# Side-chain swaps in a minibinder against xanthine phosphoribosyltransferase

The site addressed on xanthine phosphoribosyltransferase mixes aliphatic and aromatic side chains with acidic and basic ones, spread over strands, loops and helices. A binder, here a 94-residue miniprotein, faces the problem of covering this surface while paying the cost of stripping water from its polar groups.

Target sequence: MNILKDKINKEGIVIDNRILRVDMFLNHQLDIELLNEIGKEFKNRFKDKEINKILTVETSGIGIACVVAQYFNNVPVVFAKKHAGSNMGENVYESKVYSFTKDIEYTIKVSKDYIDKEDNILIIDDFLASGSAMSGLIDIAEKSGAIVEGVGIVIEKEFQKGRKIILNKGIQLESLAIIKGFEDNKVVFK

Starting binder sequence: EREGSLPFSVDEEGNWWAIYNPDDYDEDHSIDQLELLKRAAKYFGENLRERVDPDVPDGTAQRVEFDLDDEYHVSVLIRRDGSNFESKITVDER

Predicted starting complex, target first:
Amino acid sequence: MNILKDKINKEGIVIDNRILRVDMFLNHQLDIELLNEIGKEFKNRFKDKEINKILTVETSGIGIACVVAQYFNNVPVVFAKKHAGSNMGENVYESKVYSFTKDIEYTIKVSKDYIDKEDNILIIDDFLASGSAMSGLIDIAEKSGAIVEGVGIVIEKEFQKGRKIILNKGIQLESLAIIKGFEDNKVVFK
Amino acid sequence: EREGSLPFSVDEEGNWWAIYNPDDYDEDHSIDQLELLKRAAKYFGENLRERVDPDVPDGTAQRVEFDLDDEYHVSVLIRRDGSNFESKITVDER
Repeated sequence: MNILKDKINKEGIVIDNRILRVDMFLNHQLDIELLNEIGKEFKNRFKDKEINKILTVETSGIGIACVVAQYFNNVPVVFAKKHAGSNMGENVYESKVYSFTKDIEYTIKVSKDYIDKEDNILIIDDFLASGSAMSGLIDIAEKSGAIVEGVGIVIEKEFQKGRKIILNKGIQLESLAIIKGFEDNKVVFK
Repeated sequence: EREGSLPFSVDEEGNWWAIYNPDDYDEDHSIDQLELLKRAAKYFGENLRERVDPDVPDGTAQRVEFDLDDEYHVSVLIRRDGSNFESKITVDER
């Protein structure tokens, strides 16, 4: 998606050829004009799918998913909640997720009232790397009997196993920007 | 007192890189602490990367520890994740 790549190049901050900051438009402050273009792009890429619900995970994914949903006939957005440690709820689908960065196992949960076998789901998130949270969302959808029609990712880190996990399940993955790394303080896209 | 943690990727050639994501940090982290974490990651990549076995099976974790400027203790936890390594650098005041 060239508009997204241009936004990253113009407004993203690269620090010492190693660190990309996009928090000023994607994951702390949200650029709604950009998110509308992202929603149009995901609608185009998933145009042959019957989507009746969008699933994401808190926190930054919620805002993105809400804008994207408007391009899918204002379908409802459901988000998984994060809790560290054991499951506390009784009427939930859940999946265990390991956070390497926090060195903890935590559980993501979705109420059984809001996801079931009649759902055709598009999963939306801002980033894909190792895919552990993404695996948790897919696991919850499968436990509910819902169909995961696709996964839409704004930014993917190339060479991490998240992509393989999704594709091995036969799920259509659309990543709008795929980052290979950095050269001369600029992002190198796939 | 812990000065912070930075998740980052390391490729098979030893190059490291990250995307800053506020959701990866407790609200105690600030962008101002990122400079210390970046300095520690740079030192690891330039001086200590050879202590990491790149040929380990997927999912294998390794740990490297060192001191930075006699002020900080650094711990790098590294786990193979496909063609890259999922990594966490943690910096504590000594």

All structures and effects described here come from computation, not from experiment. Each variant makes one swap in the template, the best design up to that point, and is compared with it. Swaps always refer to binder positions.

## 1. A61I

A61I, in the binder's second strand, is predicted to weaken binding. Ala61 has no lasting contact with the target, and the variant cannot be placed reliably, so contacts do not explain the result. The larger side chain may disturb the binder's own fold.

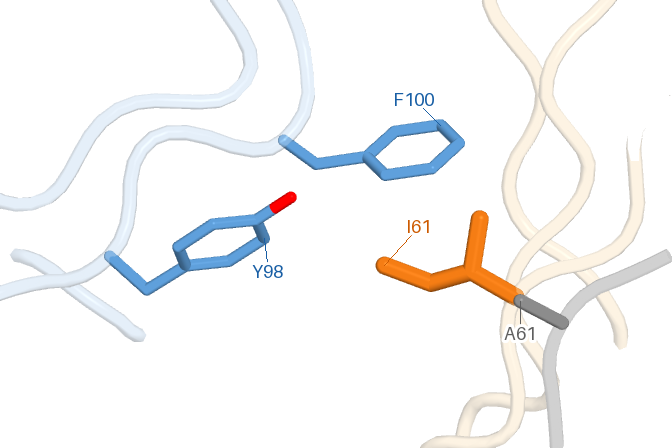
The A61I swap with target Tyr98 and Phe100, showing the old side chain in gray, the new one in orange and target residues in blue. Here and below, any dashes link polar atoms that lie close in one sampled model; the text goes by what most predictions agree on, which may be fewer bonds.

## 2. W17V

The loop swap W17V is computed to be unfavorable. Binder Trp17 lies against target Arg18, Lys157, Ile179 and Phe182, whereas the valine variant has no dependable bound arrangement. An indole can cover both hydrophobic groups and the aliphatic stems of basic residues, and valine is probably too small to span them.

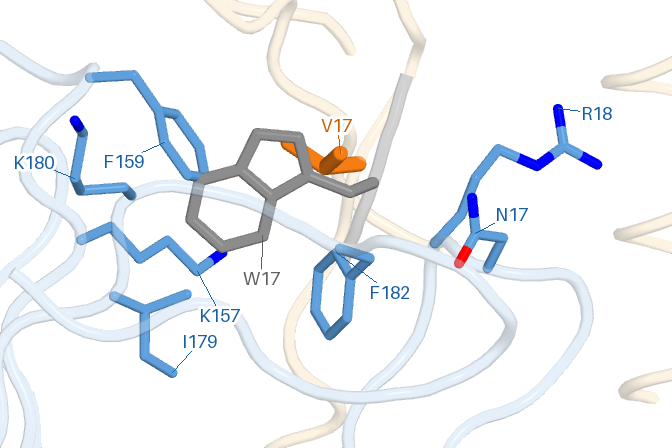
The W17V swap with target residues including Arg18, Lys157, Ile179 and Phe182.

## 3. E86A

In the fourth strand, E86A is predicted to be deleterious. Binder Glu86 rests against target Phe100 and hydrogen-bonds to Ser130. The variant's placement is uncertain, but alanine lacks both the reach and the carboxylate for these contacts, which plausibly accounts for the loss.

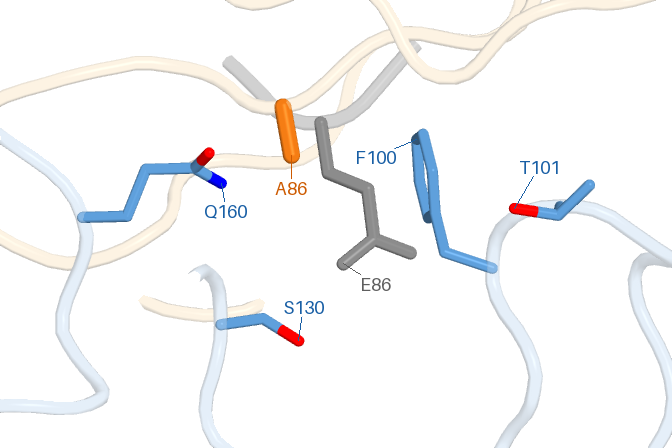
The E86A swap with target Phe100, Thr101, Ser130 and Gln160.

## 4. P22Q

Weaker binding is predicted for P22Q. Binder Pro22 sits in a loop against target Asp23, and with glutamine no well-defined complex emerges. Proline restricts the backbone, so its removal may loosen a loop that runs directly along the target.

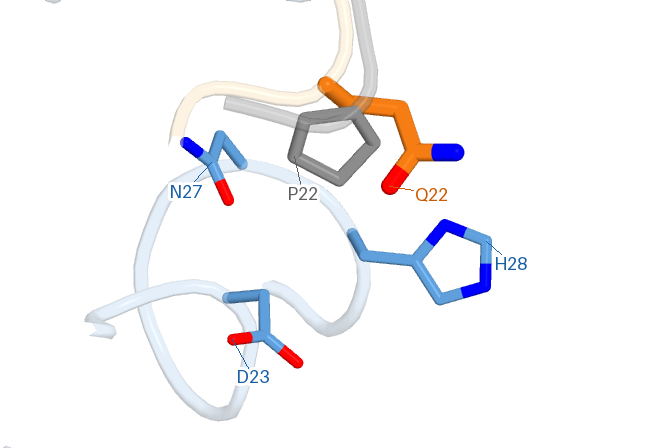
The P22Q swap with target Asp23, Asn27 and His28.

## 5. A18V

A18V is predicted to be harmful. Binder Ala18 pairs with target Arg18 and Leu20 through main-chain hydrogen bonds. Valine has the same backbone groups, yet the variant is not positioned with any certainty. Its branched side chain may obstruct the close approach that such pairing requires.

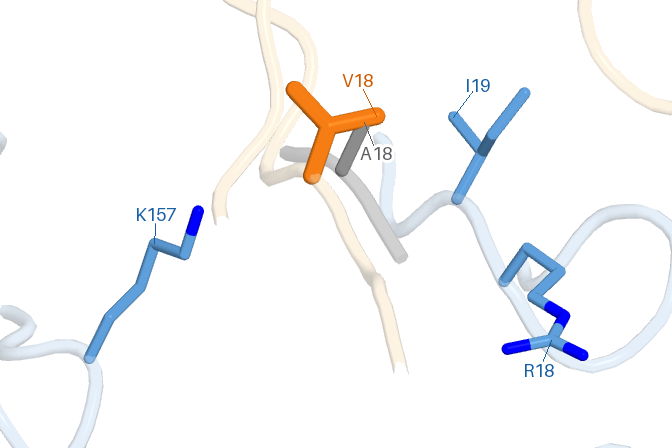
The A18V swap with target Arg18, Ile19 and Lys157.

## 6. I19L

At the next loop position, I19L is computed to be unfavorable. Binder Ile19 contacts target Phe127 and Lys157, while the leucine variant gives no trustworthy geometry. Since the two side chains are isomers, the preference probably reflects where they branch more than how hydrophobic they are.

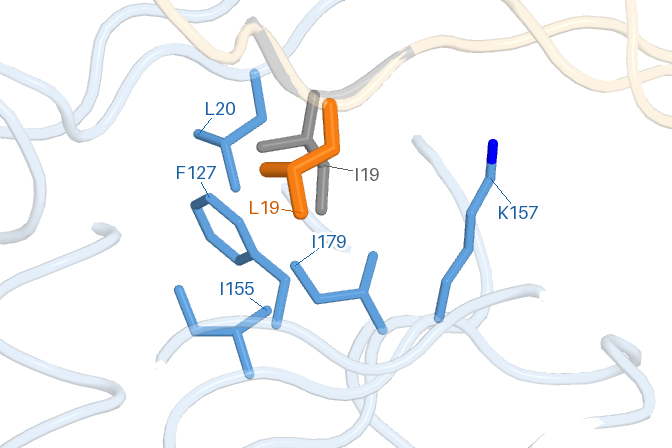
The I19L swap with target Leu20, Phe127, Ile155, Lys157 and Ile179.

## 7. I31Y

I31Y, in the first helix, is predicted to weaken binding. Binder Ile31 leans on target Arg21, and the contacts of tyrosine cannot be assigned reliably. A long, rigid phenol may fit poorly in a space occupied by a compact aliphatic group.

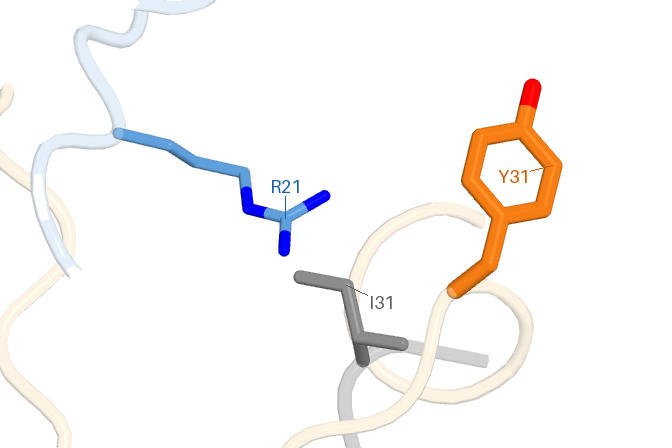
The I31Y swap with target Arg21.

## 8. S9R

The first-strand swap S9R is predicted to be deleterious. Binder Ser9 hydrogen-bonds to target Lys157 and Gln160, whereas the variant's binding mode is unresolved. Arginine may be too bulky here, and it would also bring positive charge close to the lysine. The starting design remains the template.

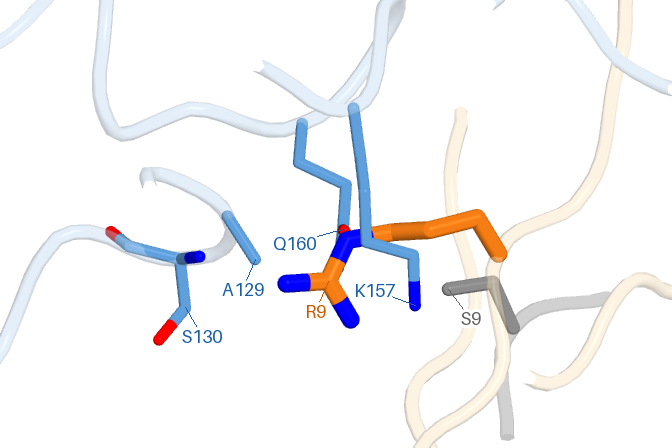
The S9R variant laid onto the earlier design's pose, with target Ala129, Ser130, Lys157 and Gln160.

## 9. K38V

K38V, in the first helix, is predicted to strengthen binding greatly. Binder Lys38 lies across target Ile15, Asp16 and Ile19 and forms a salt bridge with Asp16. Valine gives up that bridge and nestles against target Asp16, Arg18 and Ile19.

Elsewhere, binder Leu6, Trp17 and Leu34 gain contacts with target Ile19, Lys180 and Ile15, respectively, while binder Trp16 loses target Ile19 and binder Tyr20 loses target Asp23. A short nonpolar side chain probably lets the helix settle on the target's isoleucines without the cost of partly burying a charge. This variant becomes the template.

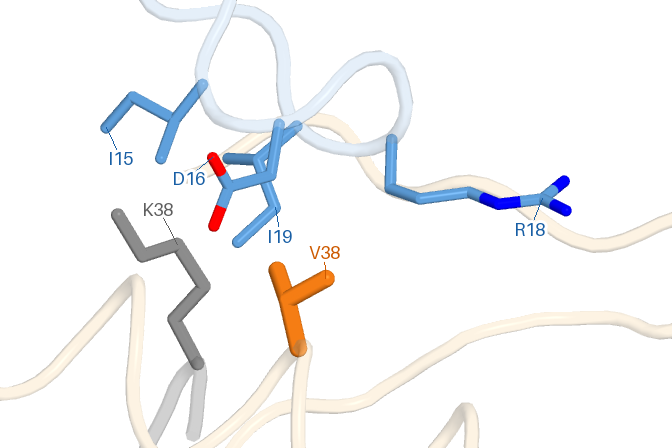
The K38V swap with target Ile15, Asp16, Arg18 and Ile19.

## 10. S9E

S9E is computed to be strongly unfavorable. In this template, binder Ser9 hydrogen-bonds to target Lys157. Glutamate instead lies against target Gln160 and hydrogen-bonds to it. Binder Val38 also loses target Arg18, and binder Glu35 is no longer near target Asp16, suggesting a shifted helix. Because long side chains of either charge fare worse than serine, size is the likelier common cause.

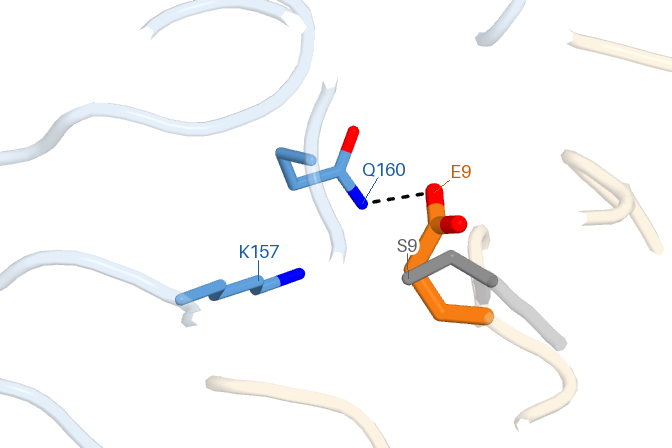
The S9E swap with target Lys157 and Gln160.

## 11. D11N

The loop swap D11N is predicted to be harmful. Binder Asp11 makes no persistent target contact, and asparagine only grazes target Lys180 and Gly181, while binder Trp17 loses its contact with Lys180. That loss may contribute, as may weaker long-range attraction to the lysine once the negative charge is gone.

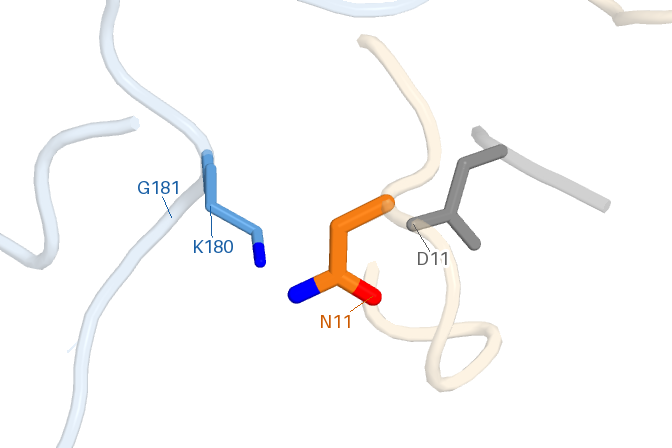
The D11N swap with target Lys180 and Gly181, the old binder laid onto the new pose.

## 12. N21H

Much weaker binding is predicted for N21H. In the template, binder Asn21 hydrogen-bonds from its loop to target Asn27, but the histidine variant finds no convincing placement. Although imidazole can also form hydrogen bonds, its larger ring may not reproduce the geometry of the amide.

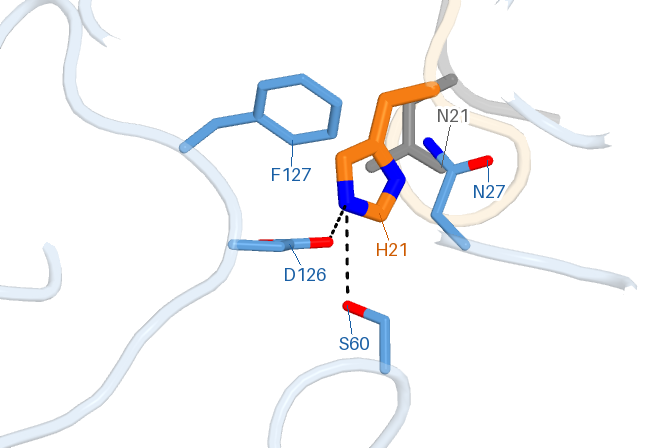
The N21H swap with target Asn27, Ser60, Asp126 and Phe127.

## 13. E35R

E35R, in the first helix, is predicted to be beneficial. Binder Glu35 holds a negative charge near target Asp16, whereas arginine makes only glancing contact with target Ile15 and Asp16. No salt bridge appears, so the gain probably comes from relieving repulsion between the carboxylates. E35R joins K38V in the template.

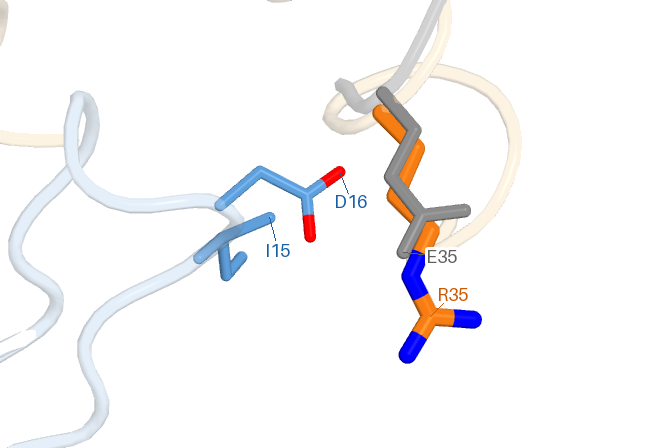
The E35R swap with target Ile15 and Asp16.

## 14. L6Y

In the first strand, L6Y is computed to be unfavorable. Binder Leu6 touches target Ile19, but tyrosine keeps no stable contact. Binder Asp24 and Tyr25 pick up interactions with target Lys102, while binder Ile19 parts from target Leu20. The new loop contacts apparently do not repay the lost aliphatic packing.

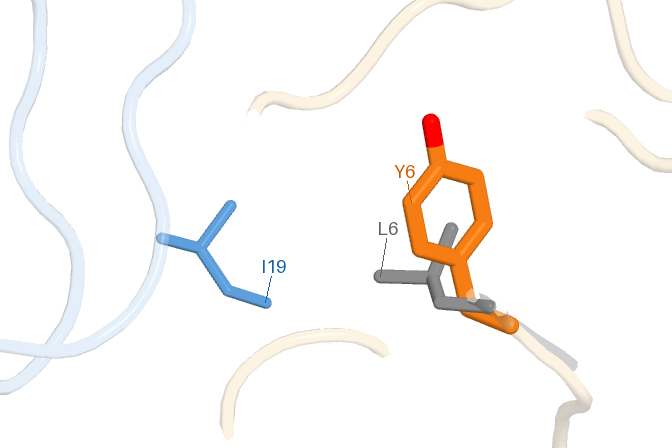
The L6Y swap with target Ile19.

## 15. K42D

K42D, in the first helix, is predicted to be helpful. Binder Lys42 hydrogen-bonds to the backbone of target Asp16 but lies alongside target Arg18, another cation. Aspartate forms a salt bridge with that arginine, plausibly turning repulsion into attraction.

Binder Trp16 also gains contact with target Arg18 and Ile19, and the backbone of binder Trp17 hydrogen-bonds to target Lys157. In exchange, binder Ser9 and Asn15 lose their hydrogen bonds to target Lys157 and Arg18, respectively, and binder Glu12 leaves target Phe159. The swap is carried forward.

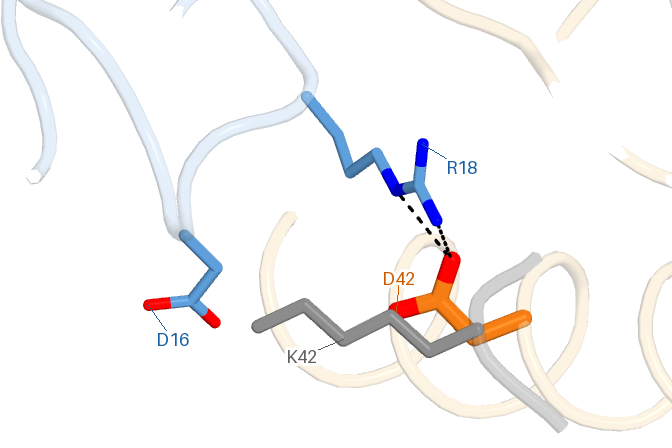
The K42D swap with target Asp16 and Arg18.

## 16. L34F

The first-helix swap L34F is predicted to weaken binding. Binder Leu34 covers target Ile15 and Ile19, and phenylalanine keeps both while reaching Arg21. Binder Ser9 and Ile19 regain contact with target Lys157, and binder Pro22 meets target Asn27, but the backbone hydrogen bond from binder Trp17 to Lys157 disappears. The contacts do not clearly explain the outcome, although the ring may nudge the interface into a poorer fit.

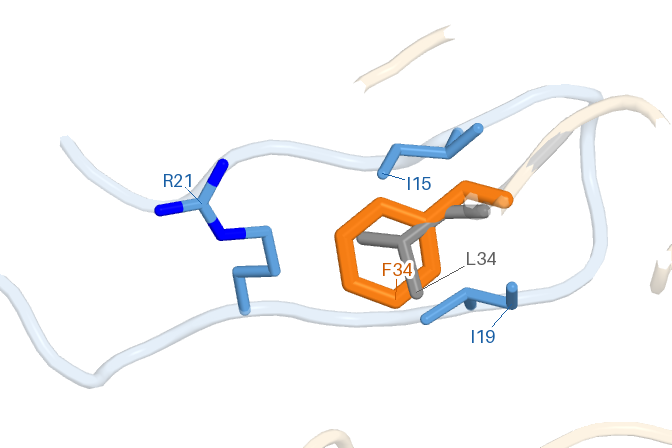
The L34F swap with target Ile15, Ile19 and Arg21.

## 17. W16F

W16F is predicted to be deleterious. From its loop, binder Trp16 lies against target Arg18 and Ile19, and its backbone hydrogen-bonds to Arg18. Phenylalanine retains only the packing against Arg18. Binder Ile19 gains contact with target Lys157, while binder Arg79 loses target Tyr98. The larger indole probably bridges the adjacent target residues better and helps position the backbone.

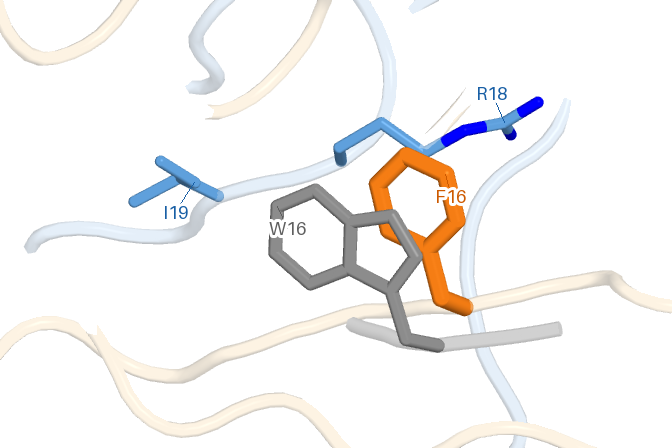
The W16F swap with target Arg18 and Ile19.

## The resulting design

The best design of the series combines K38V, E35R and K42D, all in the first helix. It is computed to be far more favorable than the start, and its interface is modelled with confidence.

Final binder sequence: EREGSLPFSVDEEGNWWAIYNPDDYDEDHSIDQLRLLVRAADYFGENLRERVDPDVPDGTAQRVEFDLDDEYHVSVLIRRDGSNFESKITVDER

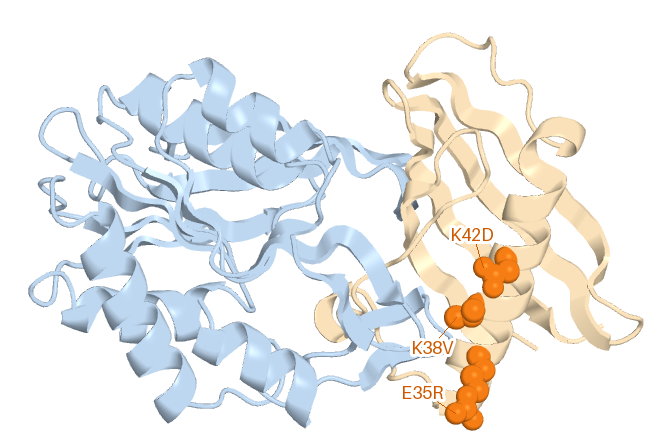
The whole final complex, with the target in pale blue, the binder in pale orange and the side chains that differ from the start as orange spheres.

## What this target wants from a binder

The predictions favor a binder loop whose main chain, at Ala18 and Tyr20, pairs with target Arg18 and Leu20. Along this loop they prefer tryptophan at 16 and 17, a small residue at 18, isoleucine at 19 against target Phe127, an amide at 21 for target Asn27, and proline at 22.

On the binder's first helix, they favor aliphatic side chains at 31, 34 and 38, which together with binder Leu6 cover target Ile15 and Ile19. Nearby charges do best when they complement the target, with arginine at 35 near target Asp16 and aspartate at 42 opposite target Arg18. On the binder's strands, Glu86 is preferred to alanine beside target Phe100. Binder Leu77 and Arg79 also meet that ring, and binder Asp81 forms a salt bridge with target Lys161, although no variant tests these positions.

The predictions disfavor long charged side chains at binder position 9, the aromatic replacements tried at 6, 21, 31 and 34, added bulk at 18 or 61, and asparagine in place of Asp11. Extra contacts alone do not ensure stronger predicted binding, which here appears to depend on close shape matching and compatible neighboring charges.